Fitting an antibody Fv to ribosomal protein bS16

A tryptophan sits on one helix of our target, small ribosomal subunit protein bS16 from Riesia, with lysines and a glutamate nearby and phenylalanines on a neighbouring loop. Every structure and binding outcome here comes from computation, and none has been measured.

Target sequence: MVIVKLARFGKKKNPFYKIVVTDRKYVRNGCFIEKIGFFDPIFSSKKKNFLQIKMDRLQYWKDQGAIFSEKVKWIVKTMRKSDFSKT

Starting Fv: VH: DVQLVESGGGLVQPGGSRKLSCAASGFTINEYLIHWVRQAPEMGLEWVAYILPPFDLIYYGDTVKGRFTISRDNPKNTLFLQMTSLRSEDTAMYYCARPKNLNLRKLYLMDYWGQGTSVTVSS VL: NIMLTQSPSSLAVSAGERVTMSCKSTQSLYAEAIKKNLLAWYQQKPGQSPKLLIYWASTRASGVPDRFTGSGSGTDFTLTINSVQPEDLAVYYCHQGLDGHTFGGGTKLEIK

This is the structural model for those sequences.
């Protein structure tokens, strides 16, 4: 079973997430089929981007019947409601 | 209608504990960043904490870190602020507040506010 | 921690006058990722909860009259009320959301 989920990186106070496609049986950090984006929830004057999703890859895996985690569903929903999709 | 209703305030002795509630209606509490903000009598606003669901990212202000804890009950659509080791300087009106929408560029904003619940820490 | 200093602490003006108040930050509030300053202004009328007026330093929130104008960038920000109305009696707070969250001490506006 293929799952699209967040992989957490960074420190406890400064989390950084990669949006990754994985197999349910082998869900571990560093074991993924594809990275399709990232989400950095903490603003900083030095960061240039805090959300990116390869929408064509997201759609491909959706069409393949991949299961999306609740966090990924939230990010996709908020991205569609934000101006980020235009850039 | 989006509405936030705070409750659970009252009189507490120094060193005591109190659990505040923020009941939400018109939206699902698990979808929005929710702030706690307080205002001491005749004083300015002080940011207390927030939670960014669904990530369970919780941040506290320095004056309350280690003493206050945010939790939630999604079925009851309610957010909580558990306060412990209360001091006289914690005497304030406590508000919960949230941004208007799910725009990531605007999550720091507080568009909707409750009417507040009063906590008095007095011996 | 980012600190915000508002000035003056209070002022009194006649209706129709122009009012300017300042908010100064110890650090730049510019967020490169969104190309905006994460500075907001809130109005609190007596006995009421705060109300959002201005966000991103200069953008008026929905329903806020044109007489309210935010300006500035980086560390220095200004709220201007071009023609003060009696209903503008309030305390005005600036707020930053770049690193944690901080409010300024407030500017109390009274109408003579």
């Amino acid at each position: 079973m293929v799952i699209v989920k967040l992989a957490r990186f960074g420190k406890k106070k400064n989390p950084f997430y990669k949006i990754v496609v994985t197999d349910r049986k082998y869900v571990r950090n560093g074991c993924f089929i594809e990275k399709i984006g990232f989400f950095d929830p903490i603003f900083s004057s030095k960061k240039k981007n805090f959300l990116q999703i390869k929408m064509d890859r997201l759609q491909y895996w959706k069409d393949q019947g991949a299961i999306f985690s609740e966090k990924v569903k939230w990010i996709v929903k908020t991205m569609r409601k934000s101006d980020f999709s235009k850039t | 209608d989006v509405q936030l209703v705070e409750s659970g305030g009252g009189l507490v002795q120094p060193g005591g504990s109190r659990k505040l509630s923020c009941a939400a209606s018109g939206f699902t509490i698990n979808e929005y960043l929710i702030h706690w903000v307080r205002q001491a009598p005749e004083m300015g606003l002080e940011w207390v904490a927030y939670i960014l669901p669904p990530f369970d990212l919780i941040y506290y202000g320095d004056t309350v870190k280690g003493r206050f804890t945010i939790s939630r009950d999604n079925p009851k659509n309610t957010l909580f602020l558990q306060m412990t080791s209360l001091r006289s300087e914690d005497t304030a009106m406590y508000y919960c507040a949230r941004p208007k929408n799910l725009n990531l560029r605007k999550l720091y904003l507080m568009d909707y506010w409750g009417q507040g619940t009063s906590v008095t820490v007095s011996s | 921690n980012i600190m915000l200093t508002q000035s003056p602490s209070s002022l009194a003006v006649s209706a129709g006058e122009r009012v300017t108040m300042s908010c100064k930050s110890t650090q730049s509030l510019y967020a490169e990722a969104i190309k905006k300053n994460l500075l907001a202004w809130y109005q609190q009328k007596p006995g009421q909860s705060p109300k959002l007026l201005i966000y991103w330093a200069s953008t008026r929130a929905s329903g806020v009259p044109d007489r309210f104008t935010g300006s500035g960038s980086g560390t220095d920000f200004t709220l201007t009320i071009n023609s003060v109305q009696p209903e503008d009696l309030a305390v005005y707070y600036c707020h930053q959301g770049l690193d944690g969250h901080t409010f300024g001490g407030g500017t109390k506006l009274e109408i003579k």

Numbering runs sequentially along each chain. Binder residues carry VH or VL, and unlabelled residues are the target's. At the start, CDR-H2 lies against the tryptophan, Trp74, CDR-H3 follows the helix toward Ser82, and CDR-L1 meets Lys48 and Phe50. Each round mutates the incumbent, the best design so far.

1. Q: Is VH L102I harmful or helpful to the complex? A: Neither, as predicted, so the incumbent stays. In CDR-H3, VH Leu102 lies against Lys77, Thr78 and Lys81. Isoleucine keeps these neighbours and adds Trp74, but the two similarly greasy isomers seem to serve about equally.

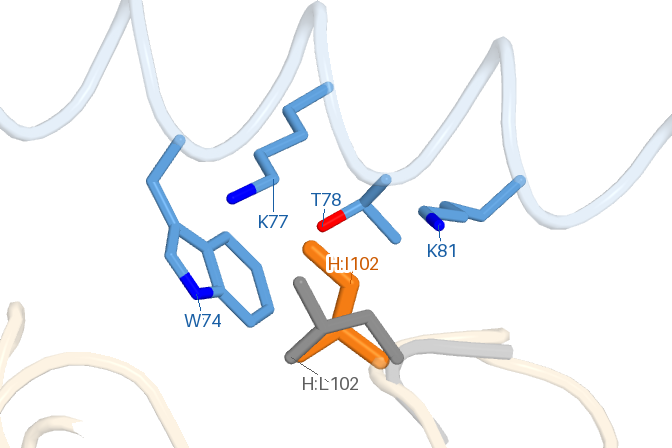
VH L102I beside Trp74, Lys77, Thr78 and Lys81, with the old side chain gray, the new one orange and target residues blue. Dashes in these pictures mark polar contacts in a single prediction; the text follows the consensus of the predictions, so the two can differ.

2. Q: Imagine a version differing only by VH N103R. How does its affinity compare? A: Predicted affinity is lower, and the mutation is dropped. VH Asn103 in CDR-H3 rests against Ser82. The arginine version cannot be placed reliably, so contacts cannot explain the loss.

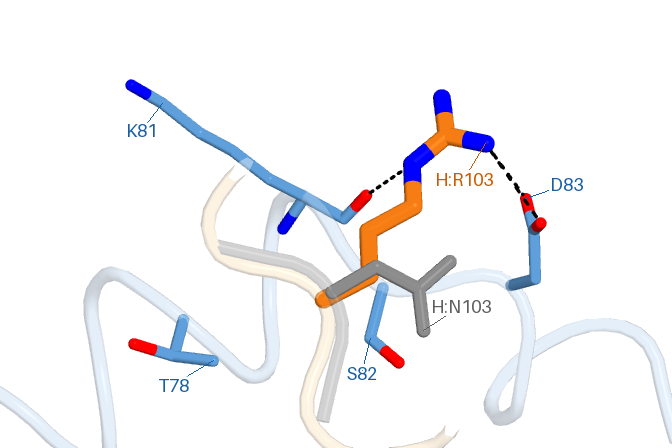
VH N103R near Thr78, Lys81, Ser82 and Asp83.

3. Q: Does VH L57R with VH K100E damage binding? A: It does; predicted binding suffers, and both are discarded. VH Leu57 in CDR-H2 touches Pro15 and Pro41, while VH Lys100 in CDR-H3 has no lasting target contact. A charge may suit those nonpolar rings poorly, but the mutant's placement is uncertain and neither change is tested alone.

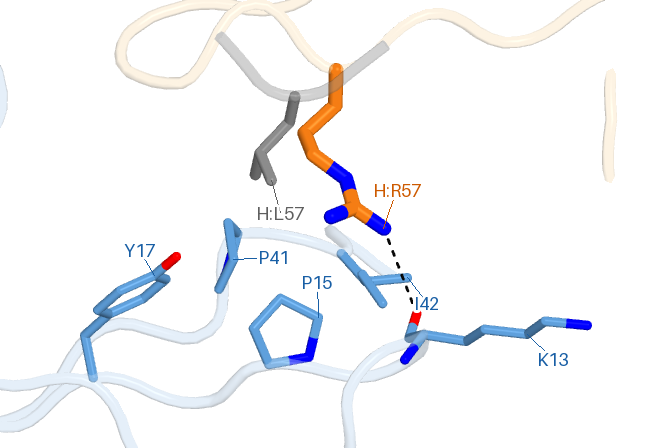
VH L57R near Lys13, Pro15, Tyr17, Pro41 and Ile42.

4. Q: Frankly, is VH P54L good or bad news? A: Good news: predicted binding rises, and this becomes the incumbent. VH Pro54 in CDR-H2 touches only Trp74. Leucine also reaches Glu70 and Lys71, and VH Glu31 now leans on Trp74 too. The longer nonpolar side chain probably covers more of the helix.

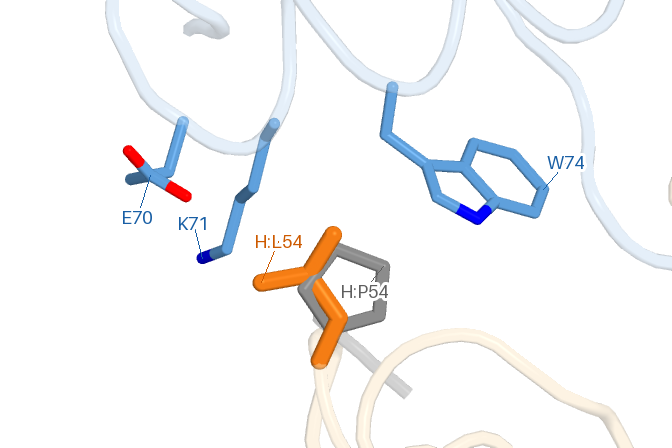
VH P54L beside Glu70, Lys71 and Trp74.

5. Q: Does VH F55L harm or help the complex? A: The prediction is roughly neutral, so phenylalanine stays. VH Phe55 in CDR-H2 nestles among Leu6, Tyr17, Phe39, Lys71, Trp74 and Ile75, and the smaller leucine retains only Phe39 and Lys71. New VL contacts with Phe43 may offset this and losses elsewhere.

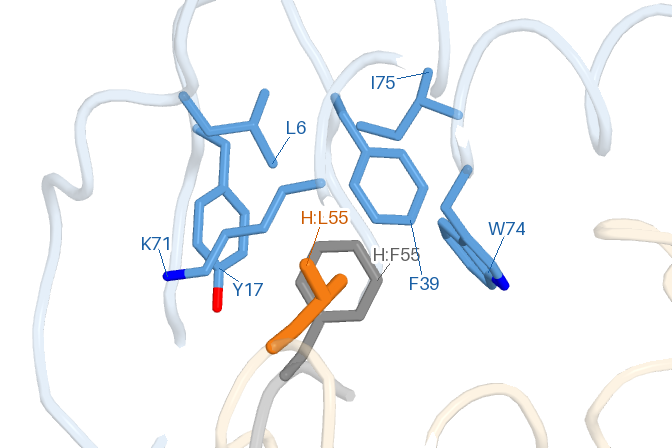
VH F55L among Leu6, Tyr17, Phe39, Lys71, Trp74 and Ile75.

6. Q: Picture the incumbent with VH L104P and VH R105W. How does affinity compare? A: It is predicted to be lower, and neither is kept. In CDR-H3, VH Leu104 touches Phe50, Leu51, Trp74, Thr78 and Phe84, and its backbone hydrogen-bonds to Ser82. Proline, which has no backbone NH, keeps only Phe50 and Thr78. At VH 105, tryptophan trades arginine's Ser82 hydrogen bond and Phe84 contact for Phe43 and Phe50. The binder shifts and CDR-L1 leaves Phe50; either mutation could be responsible.

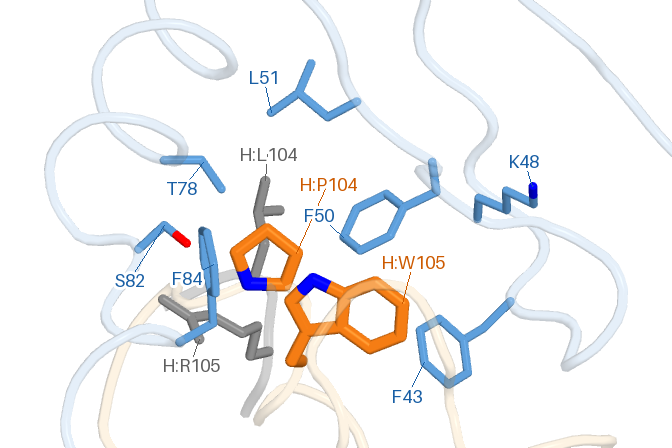
VH L104P and VH R105W near Phe43, Lys48, Phe50, Leu51, Thr78, Ser82 and Phe84.

7. Q: Does VH E31Y with VL I34F damage binding? A: It doesn't; predicted binding improves, and both enter the incumbent. In CDR-H1, tyrosine gives up glutamate's salt bridge with Lys77, keeps the contact and backbone hydrogen bond with Trp74, and both touches and hydrogen-bonds to Glu70. In CDR-L1, VL Ile34 meets only Phe50, whereas phenylalanine adds Phe43 and Phe84. Both rings plausibly suit their aromatic neighbours, though the credit cannot be divided.

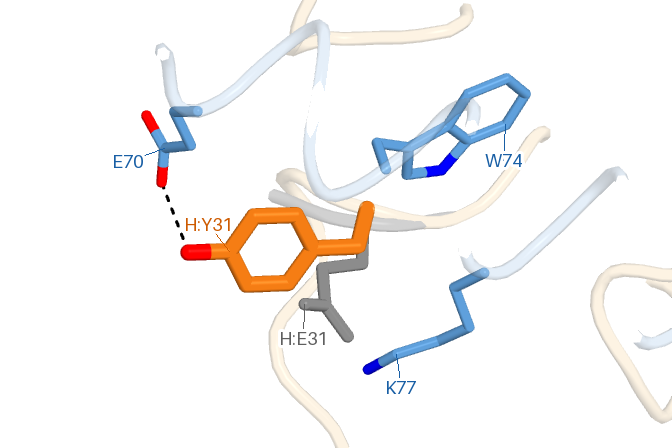
VH E31Y beside Glu70, Trp74 and Lys77.

8. Q: Is VH Y31F with VH L54K good or bad news? A: Bad news: predicted binding falls sharply, and the incumbent stands. Phenylalanine lacks tyrosine's hydroxyl and loses Glu70 altogether, while holding Trp74. Lysine at VH 54 keeps Glu70 and Trp74 but leaves Lys71, perhaps repelled by its like charge. Either change could cause the drop.

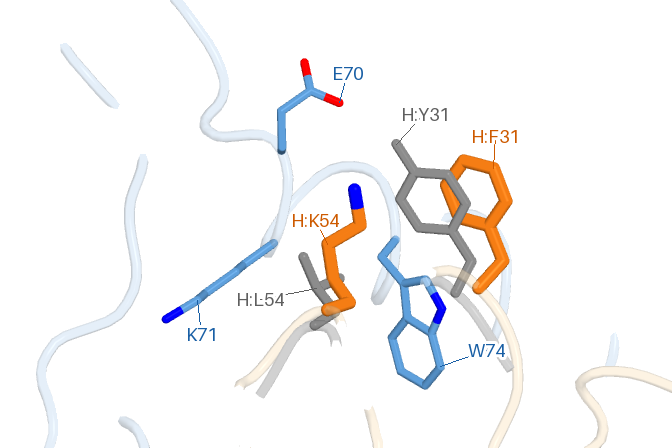
VH L54K and VH Y31F beside Glu70, Lys71 and Trp74.

9. Q: Are VH Y59L and VH L102I together harmful or helpful? A: Helpful, by prediction, and both are carried forward. VH Tyr59 in CDR-H2 touches Ile42 and hydrogen-bonds to the Lys13 backbone; leucine makes no persistent contact. At VH 102, isoleucine adds Trp74 and Thr78 to the existing Lys77 contact. VH Leu57 picks up Ile42, and VL Leu98 and VL Asp99 gain hydrogen bonds to Ser44, although VH Leu104 loses Phe84. Removing the bulky tyrosine may let this target loop settle against the binder.

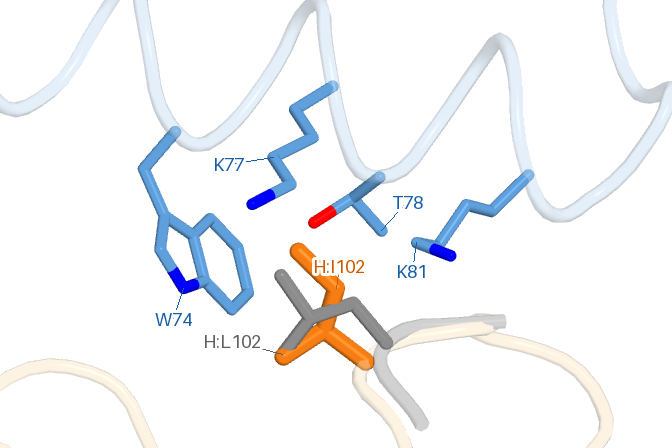
VH L102I beside Trp74, Lys77, Thr78 and Lys81.

10. Q: Imagine changing only VH L54R. How does affinity compare? A: Predicted affinity is far lower, so leucine stays. Arginine keeps Lys71 and Trp74 but loses Glu70. VH Tyr31 also lets go of Glu70, and VL Asp99 loses its Ser44 hydrogen bond. Together with round 8, this suggests that a long, positive side chain fits badly beside Lys71, even with a glutamate nearby.

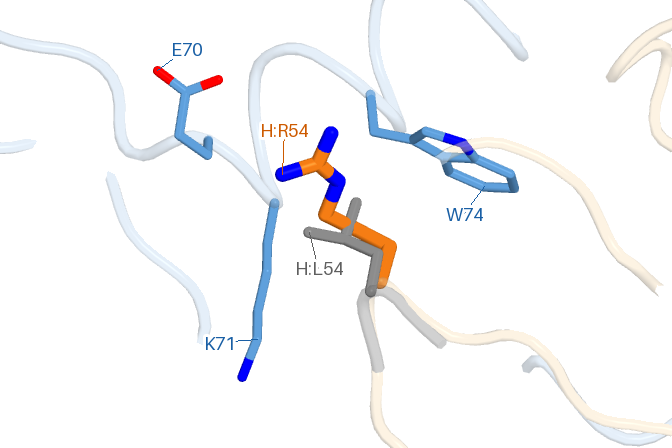
VH L54R beside Glu70, Lys71 and Trp74.

11. Q: Does the reversion VH I102L damage binding? A: It doesn't; predicted binding is stable, and the incumbent keeps isoleucine. Leucine holds Lys77 and gives up Trp74 and Thr78 at no clear cost. This echoes round 1 and points to VH Y59L as the likelier source of the gain in round 9.

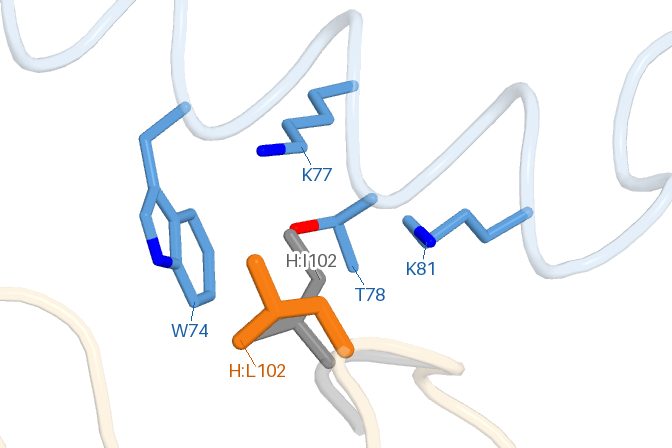
VH I102L beside Trp74, Lys77, Thr78 and Lys81.

12. Q: Is VH Y31E with VH L54P good or bad news? A: Bad news: predicted binding drops steeply, and both reversions are rejected. Glutamate keeps only the backbone hydrogen bond to Trp74, without regaining the Lys77 salt bridge, and proline touches only Trp74. Both positions lose Glu70, and VH 54 also loses Lys71, which fits the idea that covering this end of the helix matters.

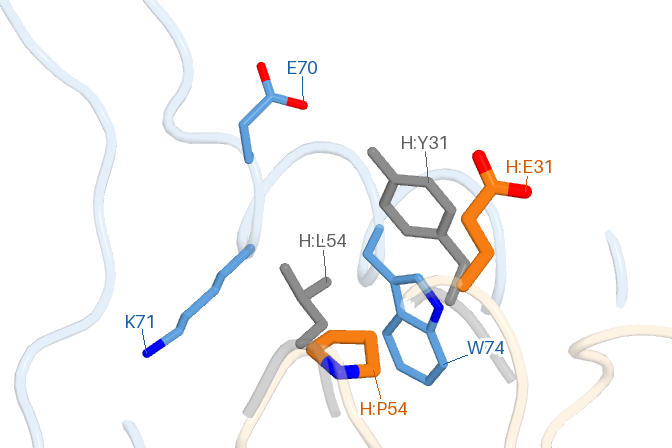
VH Y31E and VH L54P beside Glu70, Lys71 and Trp74.

13. Q: Do VH F55W and VL F34M together harm or help the complex? A: They are predicted to harm it greatly, and neither is kept. Tryptophan has the same neighbours as VH Phe55, while methionine holds Phe50 but loses Phe43. VH Leu57 slips off Pro41 and Ile42, and VH Asn103 loses a hydrogen bond to Ser82. A crowded pocket or the missing VL ring could be the cause.

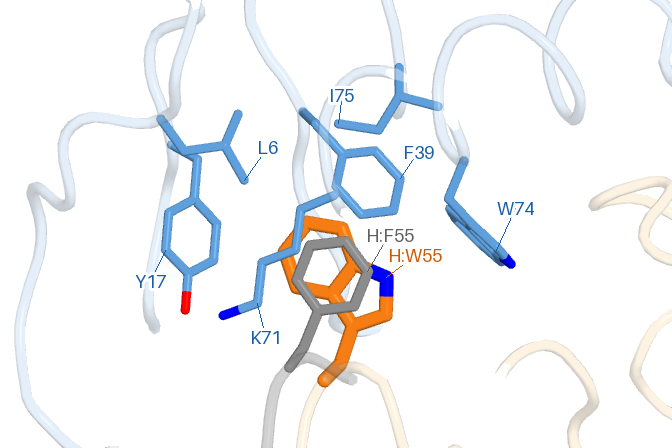
VH F55W among Leu6, Tyr17, Phe39, Lys71, Trp74 and Ile75.

14. Q: Suppose the only difference is VL F34Y. How does affinity compare? A: Predicted affinity is lower, so phenylalanine remains. Both rings touch Phe43 and Phe50, so the local contacts don't explain it. Farther away, VH Leu104 gains aromatic neighbours, but CDR-L3 loses hydrogen bonds to the Ser44 and Ser45 backbone. The added hydroxyl may nudge the light chain out of position.

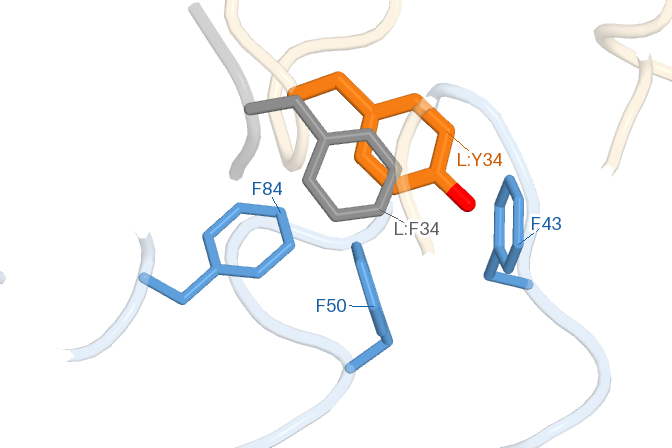
VL F34Y beside Phe43, Phe50 and Phe84.

15. Q: Does VL L98Y damage binding? A: It does; predicted binding suffers, and the mutation is dropped. VL Leu98 in CDR-L3 rests on Ser44 and Ser45, with a backbone-to-backbone hydrogen bond to Ser44. Tyrosine moves along to Ser45 and Lys46, and its backbone bonds to Ser45 instead, while heavy-chain contacts reshuffle. The larger ring probably upsets the alignment with this loop.

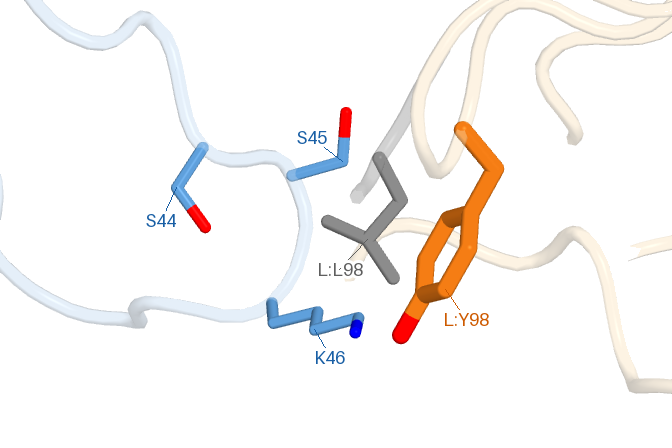
VL L98Y beside Ser44, Ser45 and Lys46.

The best design is the one from round 9, carrying VH E31Y, VH P54L, VH Y59L, VH L102I and VL I34F. Its interface is confidently modelled, and it is predicted to bind far better than the starting Fv.

Final Fv: VH: DVQLVESGGGLVQPGGSRKLSCAASGFTINYYLIHWVRQAPEMGLEWVAYILPLFDLILYGDTVKGRFTISRDNPKNTLFLQMTSLRSEDTAMYYCARPKNINLRKLYLMDYWGQGTSVTVSS VL: NIMLTQSPSSLAVSAGERVTMSCKSTQSLYAEAFKKNLLAWYQQKPGQSPKLLIYWASTRASGVPDRFTGSGSGTDFTLTINSVQPEDLAVYYCHQGLDGHTFGGGTKLEIK

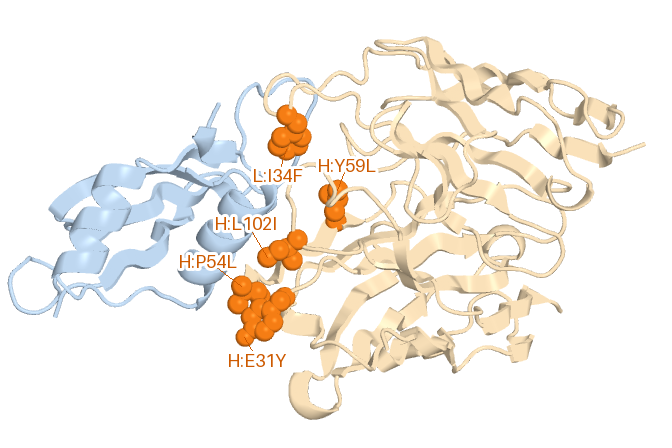
The whole final complex, with the target pale blue, the binder pale orange and side chains that differ from the start as orange spheres.

So what does this target want? On the helix around Glu70, Lys71 and Trp74, the predictions favor nonpolar leucine at VH 54 and a tyrosine at VH 31 that can hydrogen-bond to Glu70. Phenylalanine at VH 55 fills the adjoining pocket, though leucine does about as well, and VH 102 accepts leucine or isoleucine. VH Asn103 and VH Leu104 hold Ser82, and VH Leu57 covers Pro15, Pro41 and Ile42. Along the target's loop, the predictions favor leucine over tyrosine at VH 59, phenylalanine at VL 34 against Phe43 and Phe50, and VL Leu98 and VL Asp99 bonded to the serines.

They disfavor arginine at VH 54 or VH 103, proline at VH 54, and tyrosine at VL 34 or VL 98. VH Lys54, VH Arg57, VH Pro104 and VH Trp55 also warrant caution, though each appears only alongside another mutation.